# Fitting a nanobody to an alanine-lined helix

A small alanine sits near the middle of this binding site. It offers a binder almost nothing to hold: no charge, no hydrogen-bonding side chain, only a shallow greasy surface. Larger, more polar neighbours surround it. The target is a DHHA1 domain-containing protein from Bacteria, and the binder is a nanobody, a single antibody domain that grips mainly through three loops, CDR1 to CDR3.

Target, DHHA1 domain-containing protein: MGILTDTGGFRFANTTPRVLQVAGALLERGVDPESIYESVYASAPEGRVRLTAEVLGTLVVEPERGLAWVTVPPDALQRHRATADDLDGIVEYPRSIAGVRLALLFRQLANGKVKVSFRSLGDVDVAELAHRFGGGGHRKAAGASLEGTLAEAQAQVLAAARQYLNGR

Starting nanobody: QVQLQESGGGLVQAGGSLRLSCAASGTISSVIYSGWYRQAPGKQREWVAGIDSDDRTAYADFVKGRFTISRDNAKNTVFLQMNSLKPEDTAVYYCNRRYVGLPESKSPWGKGTQVTVSS

Co-folded model of the target and the binder:
Amino acid sequence: MGILTDTGGFRFANTTPRVLQVAGALLERGVDPESIYESVYASAPEGRVRLTAEVLGTLVVEPERGLAWVTVPPDALQRHRATADDLDGIVEYPRSIAGVRLALLFRQLANGKVKVSFRSLGDVDVAELAHRFGGGGHRKAAGASLEGTLAEAQAQVLAAARQYLNGR
Amino acid sequence: QVQLQESGGGLVQAGGSLRLSCAASGTISSVIYSGWYRQAPGKQREWVAGIDSDDRTAYADFVKGRFTISRDNAKNTVFLQMNSLKPEDTAVYYCNRRYVGLPESKSPWGKGTQVTVSS
Repeated sequence: MGILTDTGGFRFANTTPRVLQVAGALLERGVDPESIYESVYASAPEGRVRLTAEVLGTLVVEPERGLAWVTVPPDALQRHRATADDLDGIVEYPRSIAGVRLALLFRQLANGKVKVSFRSLGDVDVAELAHRFGGGGHRKAAGASLEGTLAEAQAQVLAAARQYLNGR
Repeated sequence: QVQLQESGGGLVQAGGSLRLSCAASGTISSVIYSGWYRQAPGKQREWVAGIDSDDRTAYADFVKGRFTISRDNAKNTVFLQMNSLKPEDTAVYYCNRRYVGLPESKSPWGKGTQVTVSS
């Protein structure tokens, strides 16, 4: 899942020639297109889908800044029989909202820390934001772990995110 | 350099009120965020409330509805209005500020003000 895997089943310009070559070869061998789609793109456990819905239900958008975030509720992974891997990609939904430049996902960890995932578009450098909290990563995808409660982490990180986006 | 000074603590009966102030002297840069924290003897310091430069506020669950954070930019001061105080609110209260361009590890803290709530 390292590429923008939400290519929409070959509908976006960032579908690689390699993906199309593999799909073409399978079609030539008689594999029907629905089977190719199901094998490559369209399969998730029910728990992952329900977890995604619950997390997206927490969405907050500040459209004036292009800021959006979601929160993983306490025990959500356990309630949906899911793992942390099932959160992969969820932050891309708030990032994909028209006008959003910075998206965050907040999760309370079992060790008492709060993990924050940062994703961006354009010239927003989320590694810079993450570094303010002892984290790091890449310009478009970064993370940090903060001490304290979910509410404290949200207050501090959102304050920094708002300041960063002002005047940019 | 910035120095933070808390004031307004003291002894109060349960159900009473106090207003804490955190005044800053000196400058570093623009303020991003101001927070109130407290620490009771033998316990870890815990977050109480925060306010950002847009006056957005947040509160710990244990103080919601009883405490109100606010600020006065002209006086470079942040307040914590504490109502309906309980004995478990007894602690030293600290303020902390985050500044543009200053990492979290360098953010200044005040020396604290004692709040004691008697039953």

Numbering runs sequentially along each chain and follows no antibody scheme. The structures below are computed, and so are the outcomes: each is a forecast of how binding would change, not a laboratory measurement.

The alanine is A159 of the target. On the same helical surface lie A151, E152, A155, Q156, R162 and Q163, with E62, R65, R132 and F133 close by. In the starting model, the binder's I32 and Y33 (CDR1) cover the alanines, helped by W47 from the framework. D52 (CDR2) packs on A159 and pairs with R162, while D54 pairs with R65. R98 and V100 (CDR3) meet Q156 and Q163. This nanobody is the first reference. Each mutant is compared with the reference of the moment and replaces it only if predicted to bind better.

## 1. I32L + D52E + E104A

Three loops change together. I32 packs on the target's A159 and Q163; D52 packs on A159 and forms a salt bridge with R162; E104, in CDR3, only grazes R132, F133 and Q156.

The triple mutant should bind the target far less avidly than the reference, according to the prediction. The reference stays. The model settles on no reliable arrangement, so the new contacts cannot be read. Leucine and glutamate are conservative replacements, which makes the size of the loss hard to explain, and no single mutation can be blamed.

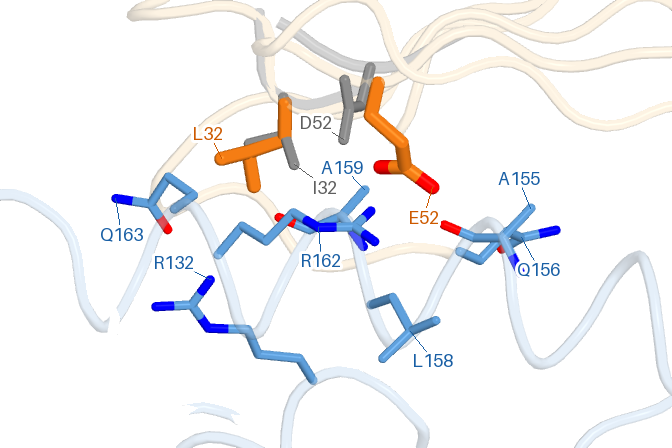
I32L and D52E laid onto the earlier pose, with A159, R162 and Q163 among the target residues drawn; old side chains are gray, new ones orange and target residues blue. Throughout, dashed lines are the polar contacts of just the one model drawn; the text goes by what most predictions agree on, which may be fewer bonds.

## 2. R56W

R56 in CDR2 forms salt bridges with the target's E62 and E64 and packs on R162. It also sits close to R65 and R162, which carry the same positive charge.

Engagement of the target by the R56W variant is predicted to persist essentially unchanged, so the reference stays. W56 packs on E62 and R162, and the neighbouring D54 gains a hydrogen bond to N166. The likely reading is a trade: tryptophan gives up the salt bridges but supplies a broad packing surface and ends the crowding of like charges.

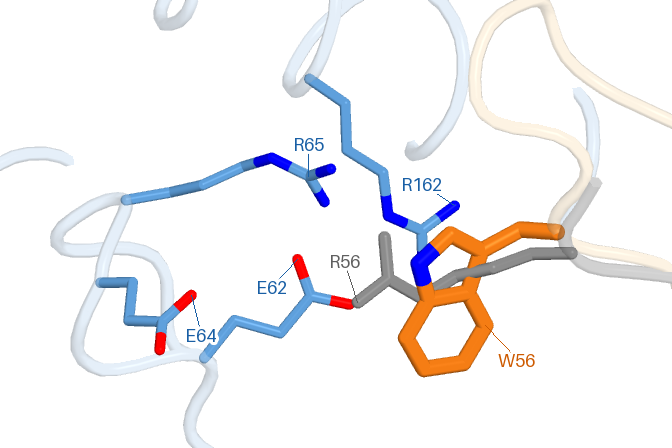
R56W beside the target's E62, E64, R65 and R162.

## 3. E104V

E104 returns, this time alone. In the reference this CDR3 glutamate lies lightly against the target's R132, F133 and Q156.

Introducing E104V into the binder is predicted to raise its affinity for the target, and the mutant becomes the new reference. V104 packs on F133, and its backbone forms a hydrogen bond with the backbone of R132. A plausible reason is polarity: a greasy valine suits the aromatic F133 better than a charged glutamate does.

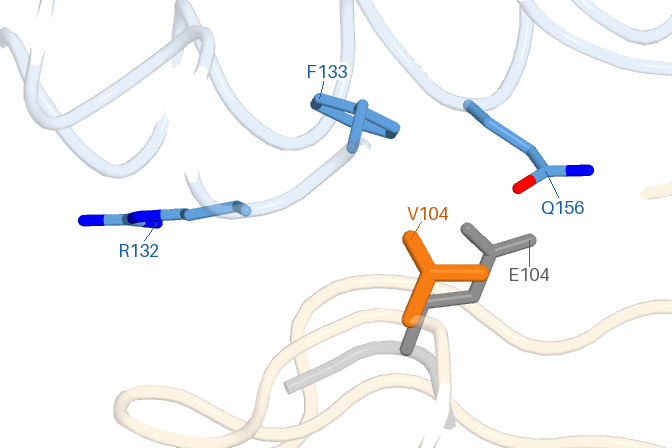
E104V beside the target's R132, F133 and Q156.

## 4. Y33P + D52E + Y59P

Y33, in CDR1, packs on the target's A155, Q156 and A159. D52 packs on A159 and pairs with R162. Y59, at the far end of CDR2, just brushes A151.

Comment attached to Y33P + D52E + Y59P: by prediction, the combination seems to hurt binding badly. The reference, carrying E104V, stays. Again no dependable arrangement emerges. Proline has neither the aromatic ring nor the hydroxyl of tyrosine and it stiffens the backbone, so the two prolines may well disturb their loops, but the mutations were made together and their effects cannot be separated.

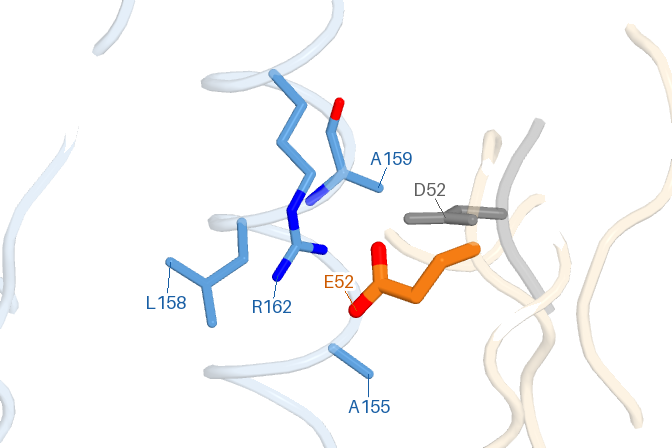
D52E laid onto the earlier pose, near the target's A155, A159 and R162.

## 5. Y33N

Here Y33 changes by itself. Its ring covers the target's A155 and A159 and reaches Q156.

Should Y33N be adopted, the target is expected to be held much more weakly. The reference stays. The model finds no trustworthy placement for the mutant, so what N33 touches is unknown. The inference is that a small, polar asparagine cannot replace an aromatic ring over a surface made largely of alanine.

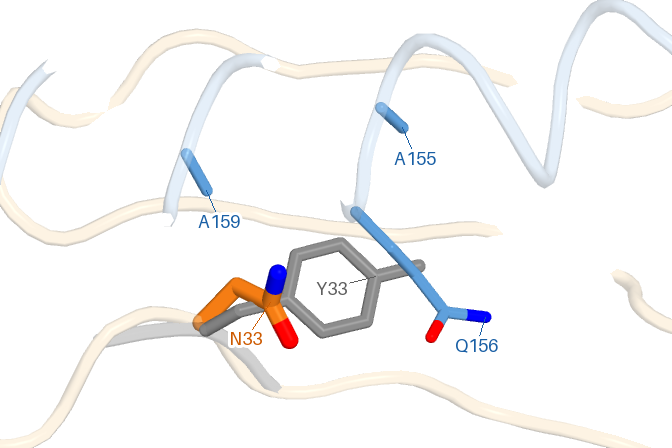
Y33N laid onto the earlier pose, beside the target's A155, Q156 and A159.

## 6. V100M

V100 lies in CDR3 and packs on the target's Q163.

What V100M produces, where the target is concerned, is predicted to be weaker binding. The reference is kept. M100 makes only glancing contact with Q163. Nearby, S53 gains a hydrogen bond to Q163, while I32 shifts its packing from A159 to A160. Methionine is just as greasy as valine, so polarity is not the issue; its longer, more flexible side chain may simply fit less well here.

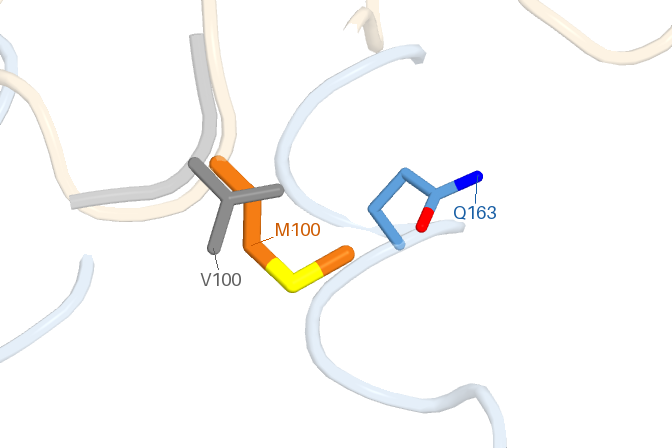
V100M beside the target's Q163.

## 7. I32L + Y33V + A58S

Two neighbours in CDR1 change along with a CDR2 residue. I32 packs on the target's A159 and Q163, Y33 on A155, Q156 and A159, and A58 lightly touches A155.

The I32L + Y33V + A58S mutant should bind the target far less avidly than the reference, as modelled, and the reference stays. L32 keeps the packing of isoleucine and extends it to A160, and S58 touches A155 as lightly as alanine did. V33, however, hardly reaches Q156. Elsewhere, D52 no longer packs on A159, R56 loses its salt bridge with E62, and V104 loses its backbone hydrogen bond with R132. The smaller side chain at 33 is a reasonable suspect, though this mutant alone cannot prove it.

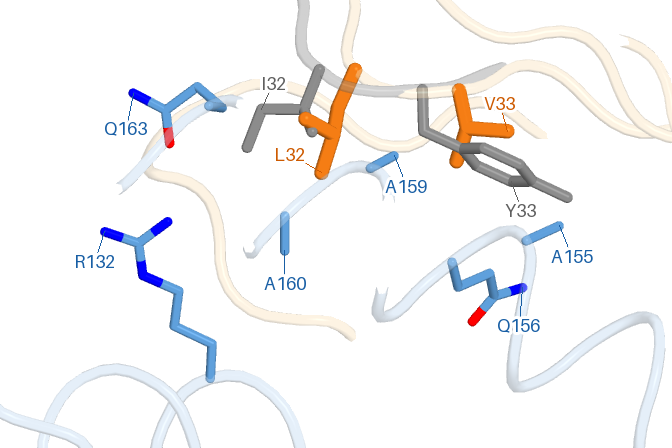
I32L and Y33V beside the target's A155, Q156, A159, A160 and Q163.

## 8. Y59H

Y59, in CDR2, sits at the rim of the interface and only brushes the target's A151.

Engagement of the target by the Y59H variant is expected to hold steady, with no clear gain or loss. The reference stays. H59 makes no lasting contact with the target. Since the tyrosine contributed so little, replacing it probably costs little.

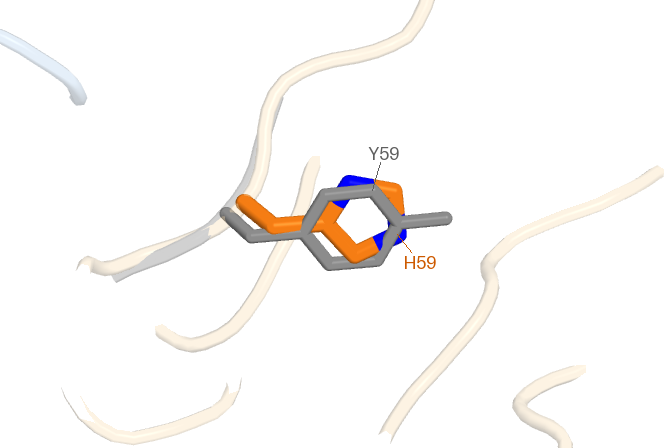
Y59H, with no target residue close enough to be drawn.

## 9. R98N

R98 belongs to CDR3. In the present reference it lies loosely against the target's F133 and Q156; the hydrogen bond to Q156 seen in the starting model is gone.

Introducing R98N into the binder is predicted to raise its affinity for the target, and the mutant becomes the new reference. N98 forms a hydrogen bond to Q156. Around it, I32 extends its packing to A160 and the backbone of L102 hydrogen-bonds to R132, while Y37 gives up its own hydrogen bond to Q156. The inference is that a compact, uncharged polar side chain pairs well with the amide of Q156.

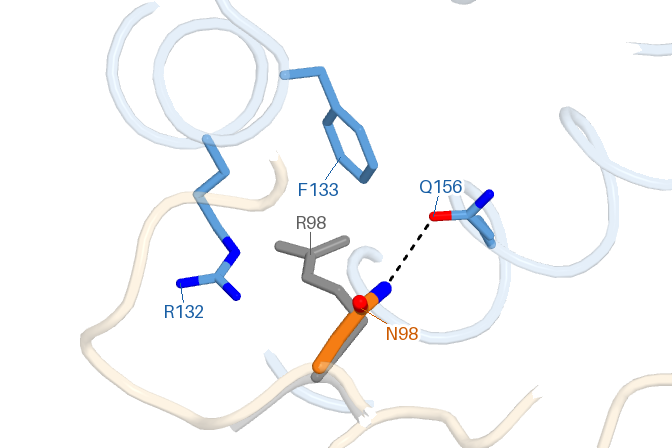
R98N beside the target's R132, F133 and Q156.

## 10. Y33K

Position 33 now receives a positive charge. Its tyrosine still packs on the target's A155, Q156 and A159.

Comment attached to Y33K: it seems, on the model's account, to hurt binding severely. The reference, now carrying E104V and R98N, stays. The nanobody is placed differently on the target, where K33 forms a salt bridge with the target's D123, packs on R168 and lies near the like-charged R101. Lysine's charge has no partner among the alanines, which may be why the original placement is lost.

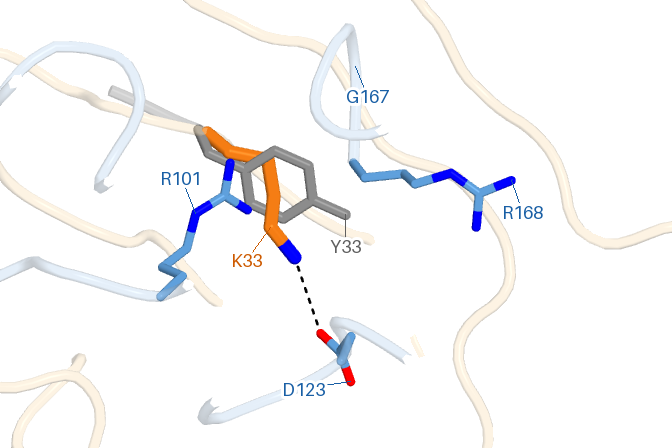
Y33K in its new pose, near the target's R101, D123 and R168, with the old binder laid over it.

## 11. D54W + A58I + N98F

D54, in CDR2, forms a salt bridge with the target's R65. A58 lightly touches A155, and N98 hydrogen-bonds to Q156. All three become large and greasy.

Should D54W + A58I + N98F be adopted, the target is predicted to be held far more weakly. The reference stays. No reliable arrangement is found. Tryptophan cannot pair with R65 as aspartate does, and phenylalanine's side chain cannot hydrogen-bond to Q156; either loss could contribute, but the mutant does not say which matters.

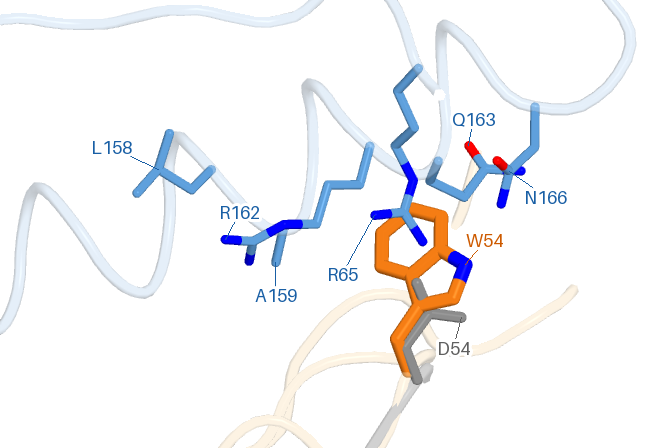
D54W laid onto the earlier pose, near the target's R65, R162 and N166.

## 12. G101R

G101 lies in CDR3 and barely meets the target's R132.

What G101R produces, where the target is concerned, is in all likelihood unaltered binding, by the model's estimate. The reference stays. R101 of the binder makes no steady contact, though the backbone of its neighbour V100 gains a hydrogen bond to R132. An arginine facing an arginine might be expected to repel, but a side chain that stays out of contact would have little effect either way.

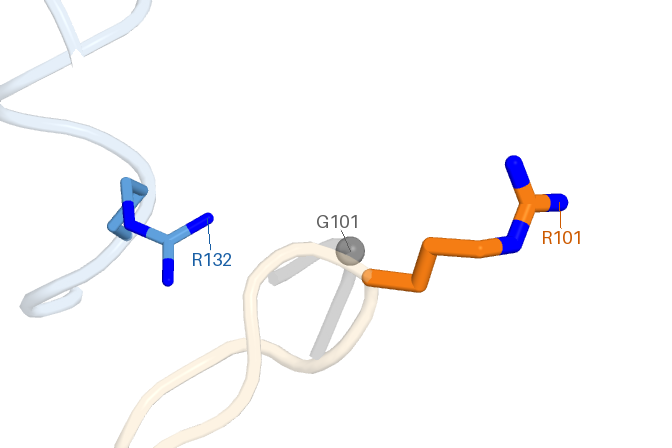
G101R near the target's R132.

## 13. D54E + R56H + K106R

D54 pairs with the target's R65. R56 pairs with E62 and E64 and packs on R162, close to the like charges of R65 and R162. K106, in CDR3, has no steady contact with the target.

The D54E + R56H + K106R mutant should bind the target more avidly than the reference, by prediction, and it becomes the new reference. E54 keeps the salt bridge with R65 and adds a hydrogen bond to N166. H56 still packs on R162 without the salt bridges to the glutamates, and R106 remains out of contact. Glutamate keeps the negative charge on a longer side chain, which may help it serve both R65 and N166. Still, the gain belongs to the trio, not to any one member.

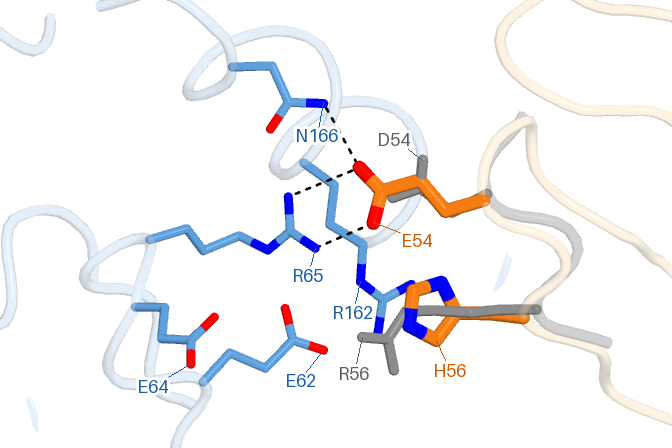
D54E and R56H beside the target's E62, E64, R65, R162 and N166.

## 14. N98Q

N98 hydrogen-bonds to the target's Q156. Glutamine carries the same amide group on a longer side chain.

Engagement of the target by the N98Q variant is forecast to remain about the same, so the reference stays. Q98 also hydrogen-bonds to Q156. The shared amide chemistry probably explains the similar result.

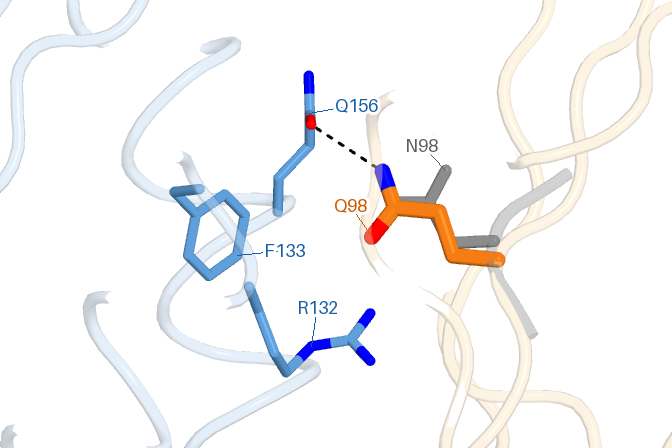
N98Q beside the target's R132, F133 and Q156.

## 15. Y33V

Valine returns to position 33, now without companions. The tyrosine it replaces packs on the target's A155, Q156 and A159.

Introducing Y33V into the binder is predicted to lower its affinity for the target, and the reference is retained. V33 still packs on Q156 and A159 but no longer on A155, and I32 loses its packing on Q163. Valine is greasy enough for this surface; the likelier shortcoming is its size.

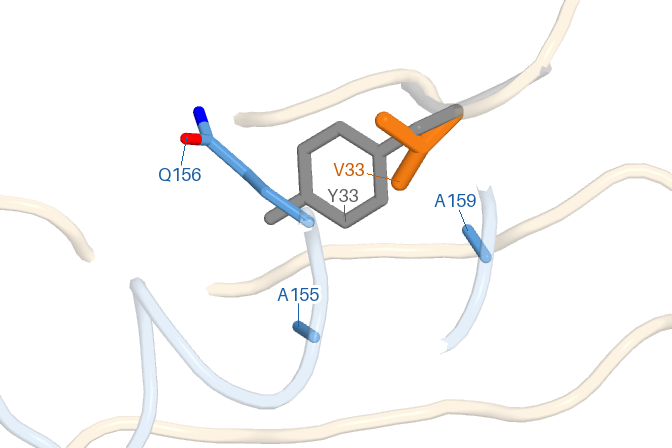
Y33V beside the target's A155, Q156 and A159.

## 16. D52P

D52, in CDR2, packs on the target's A159 and forms a salt bridge with R162.

Comment attached to D52P: it seems to hurt binding, if the prediction holds. The reference stays. P52 still packs on A159, but the salt bridge is gone. Proline carries no charge to offer R162, and that is the simplest explanation for the loss.

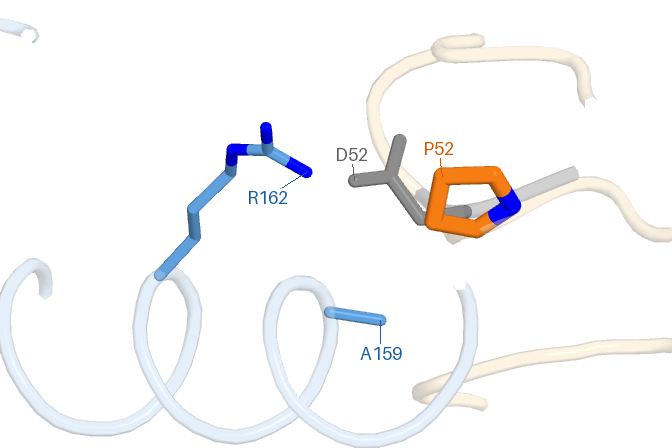
D52P beside the target's A159 and R162.

## The final design

The last reference is the overall best: the starting nanobody with D54E, R56H, R98N, E104V and K106R. It is predicted to bind far better than the start, and its modelled interface is confident.

Final nanobody: QVQLQESGGGLVQAGGSLRLSCAASGTISSVIYSGWYRQAPGKQREWVAGIDSEDHTAYADFVKGRFTISRDNAKNTVFLQMNSLKPEDTAVYYCNRNYVGLPVSRSPWGKGTQVTVSS

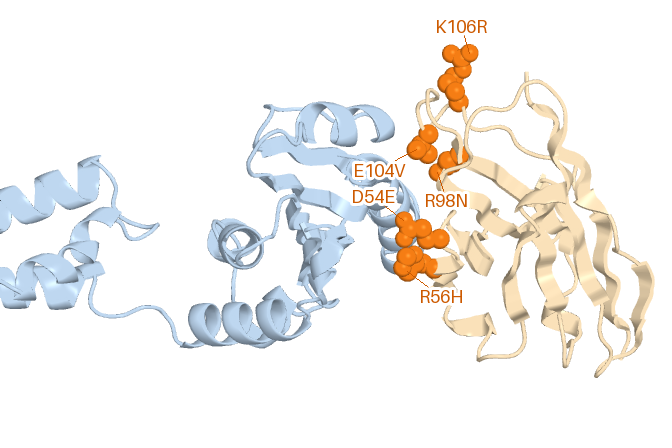
The whole final complex, with the target pale blue, the binder pale orange and the side chains that differ from the start shown as orange spheres.

## What this target wants from a binder

The predictions favor a broad aromatic residue at position 33, over A155, Q156 and A159. Asparagine and lysine are each forecast to be very costly there, and valine is too small to hold its own. Beside it, I32 packs on A159, A160 and Q163; leucine appears only in failing combinations, so it remains unjudged.

In CDR2, the model favors negative charge facing the arginines. D52 meets R162, and losing that charge to proline is predicted to weaken binding; glutamate at 52 was tried only in company, so its fate is open. At 54, an acid that reaches R65 looks suitable, with glutamate part of a successful trio. Position 56 is tolerant: tryptophan is predicted to do as well as arginine, and histidine belongs to that same trio.

In CDR3, a short amide-bearing side chain at 98 suits Q156, with asparagine and glutamine predicted to be equivalent. Valine suits both 100, against Q163, and 104, against F133, where it is preferred to glutamate. Positions 59 and 101 touch the target so lightly that the changes tried there are expected to matter little.

What the predictions advise against is putting a polar or positively charged side chain over the alanines, removing the acid that faces R162, or trading the compact valine at 100 for methionine. Whether the final nanobody truly binds remains for experiment to settle.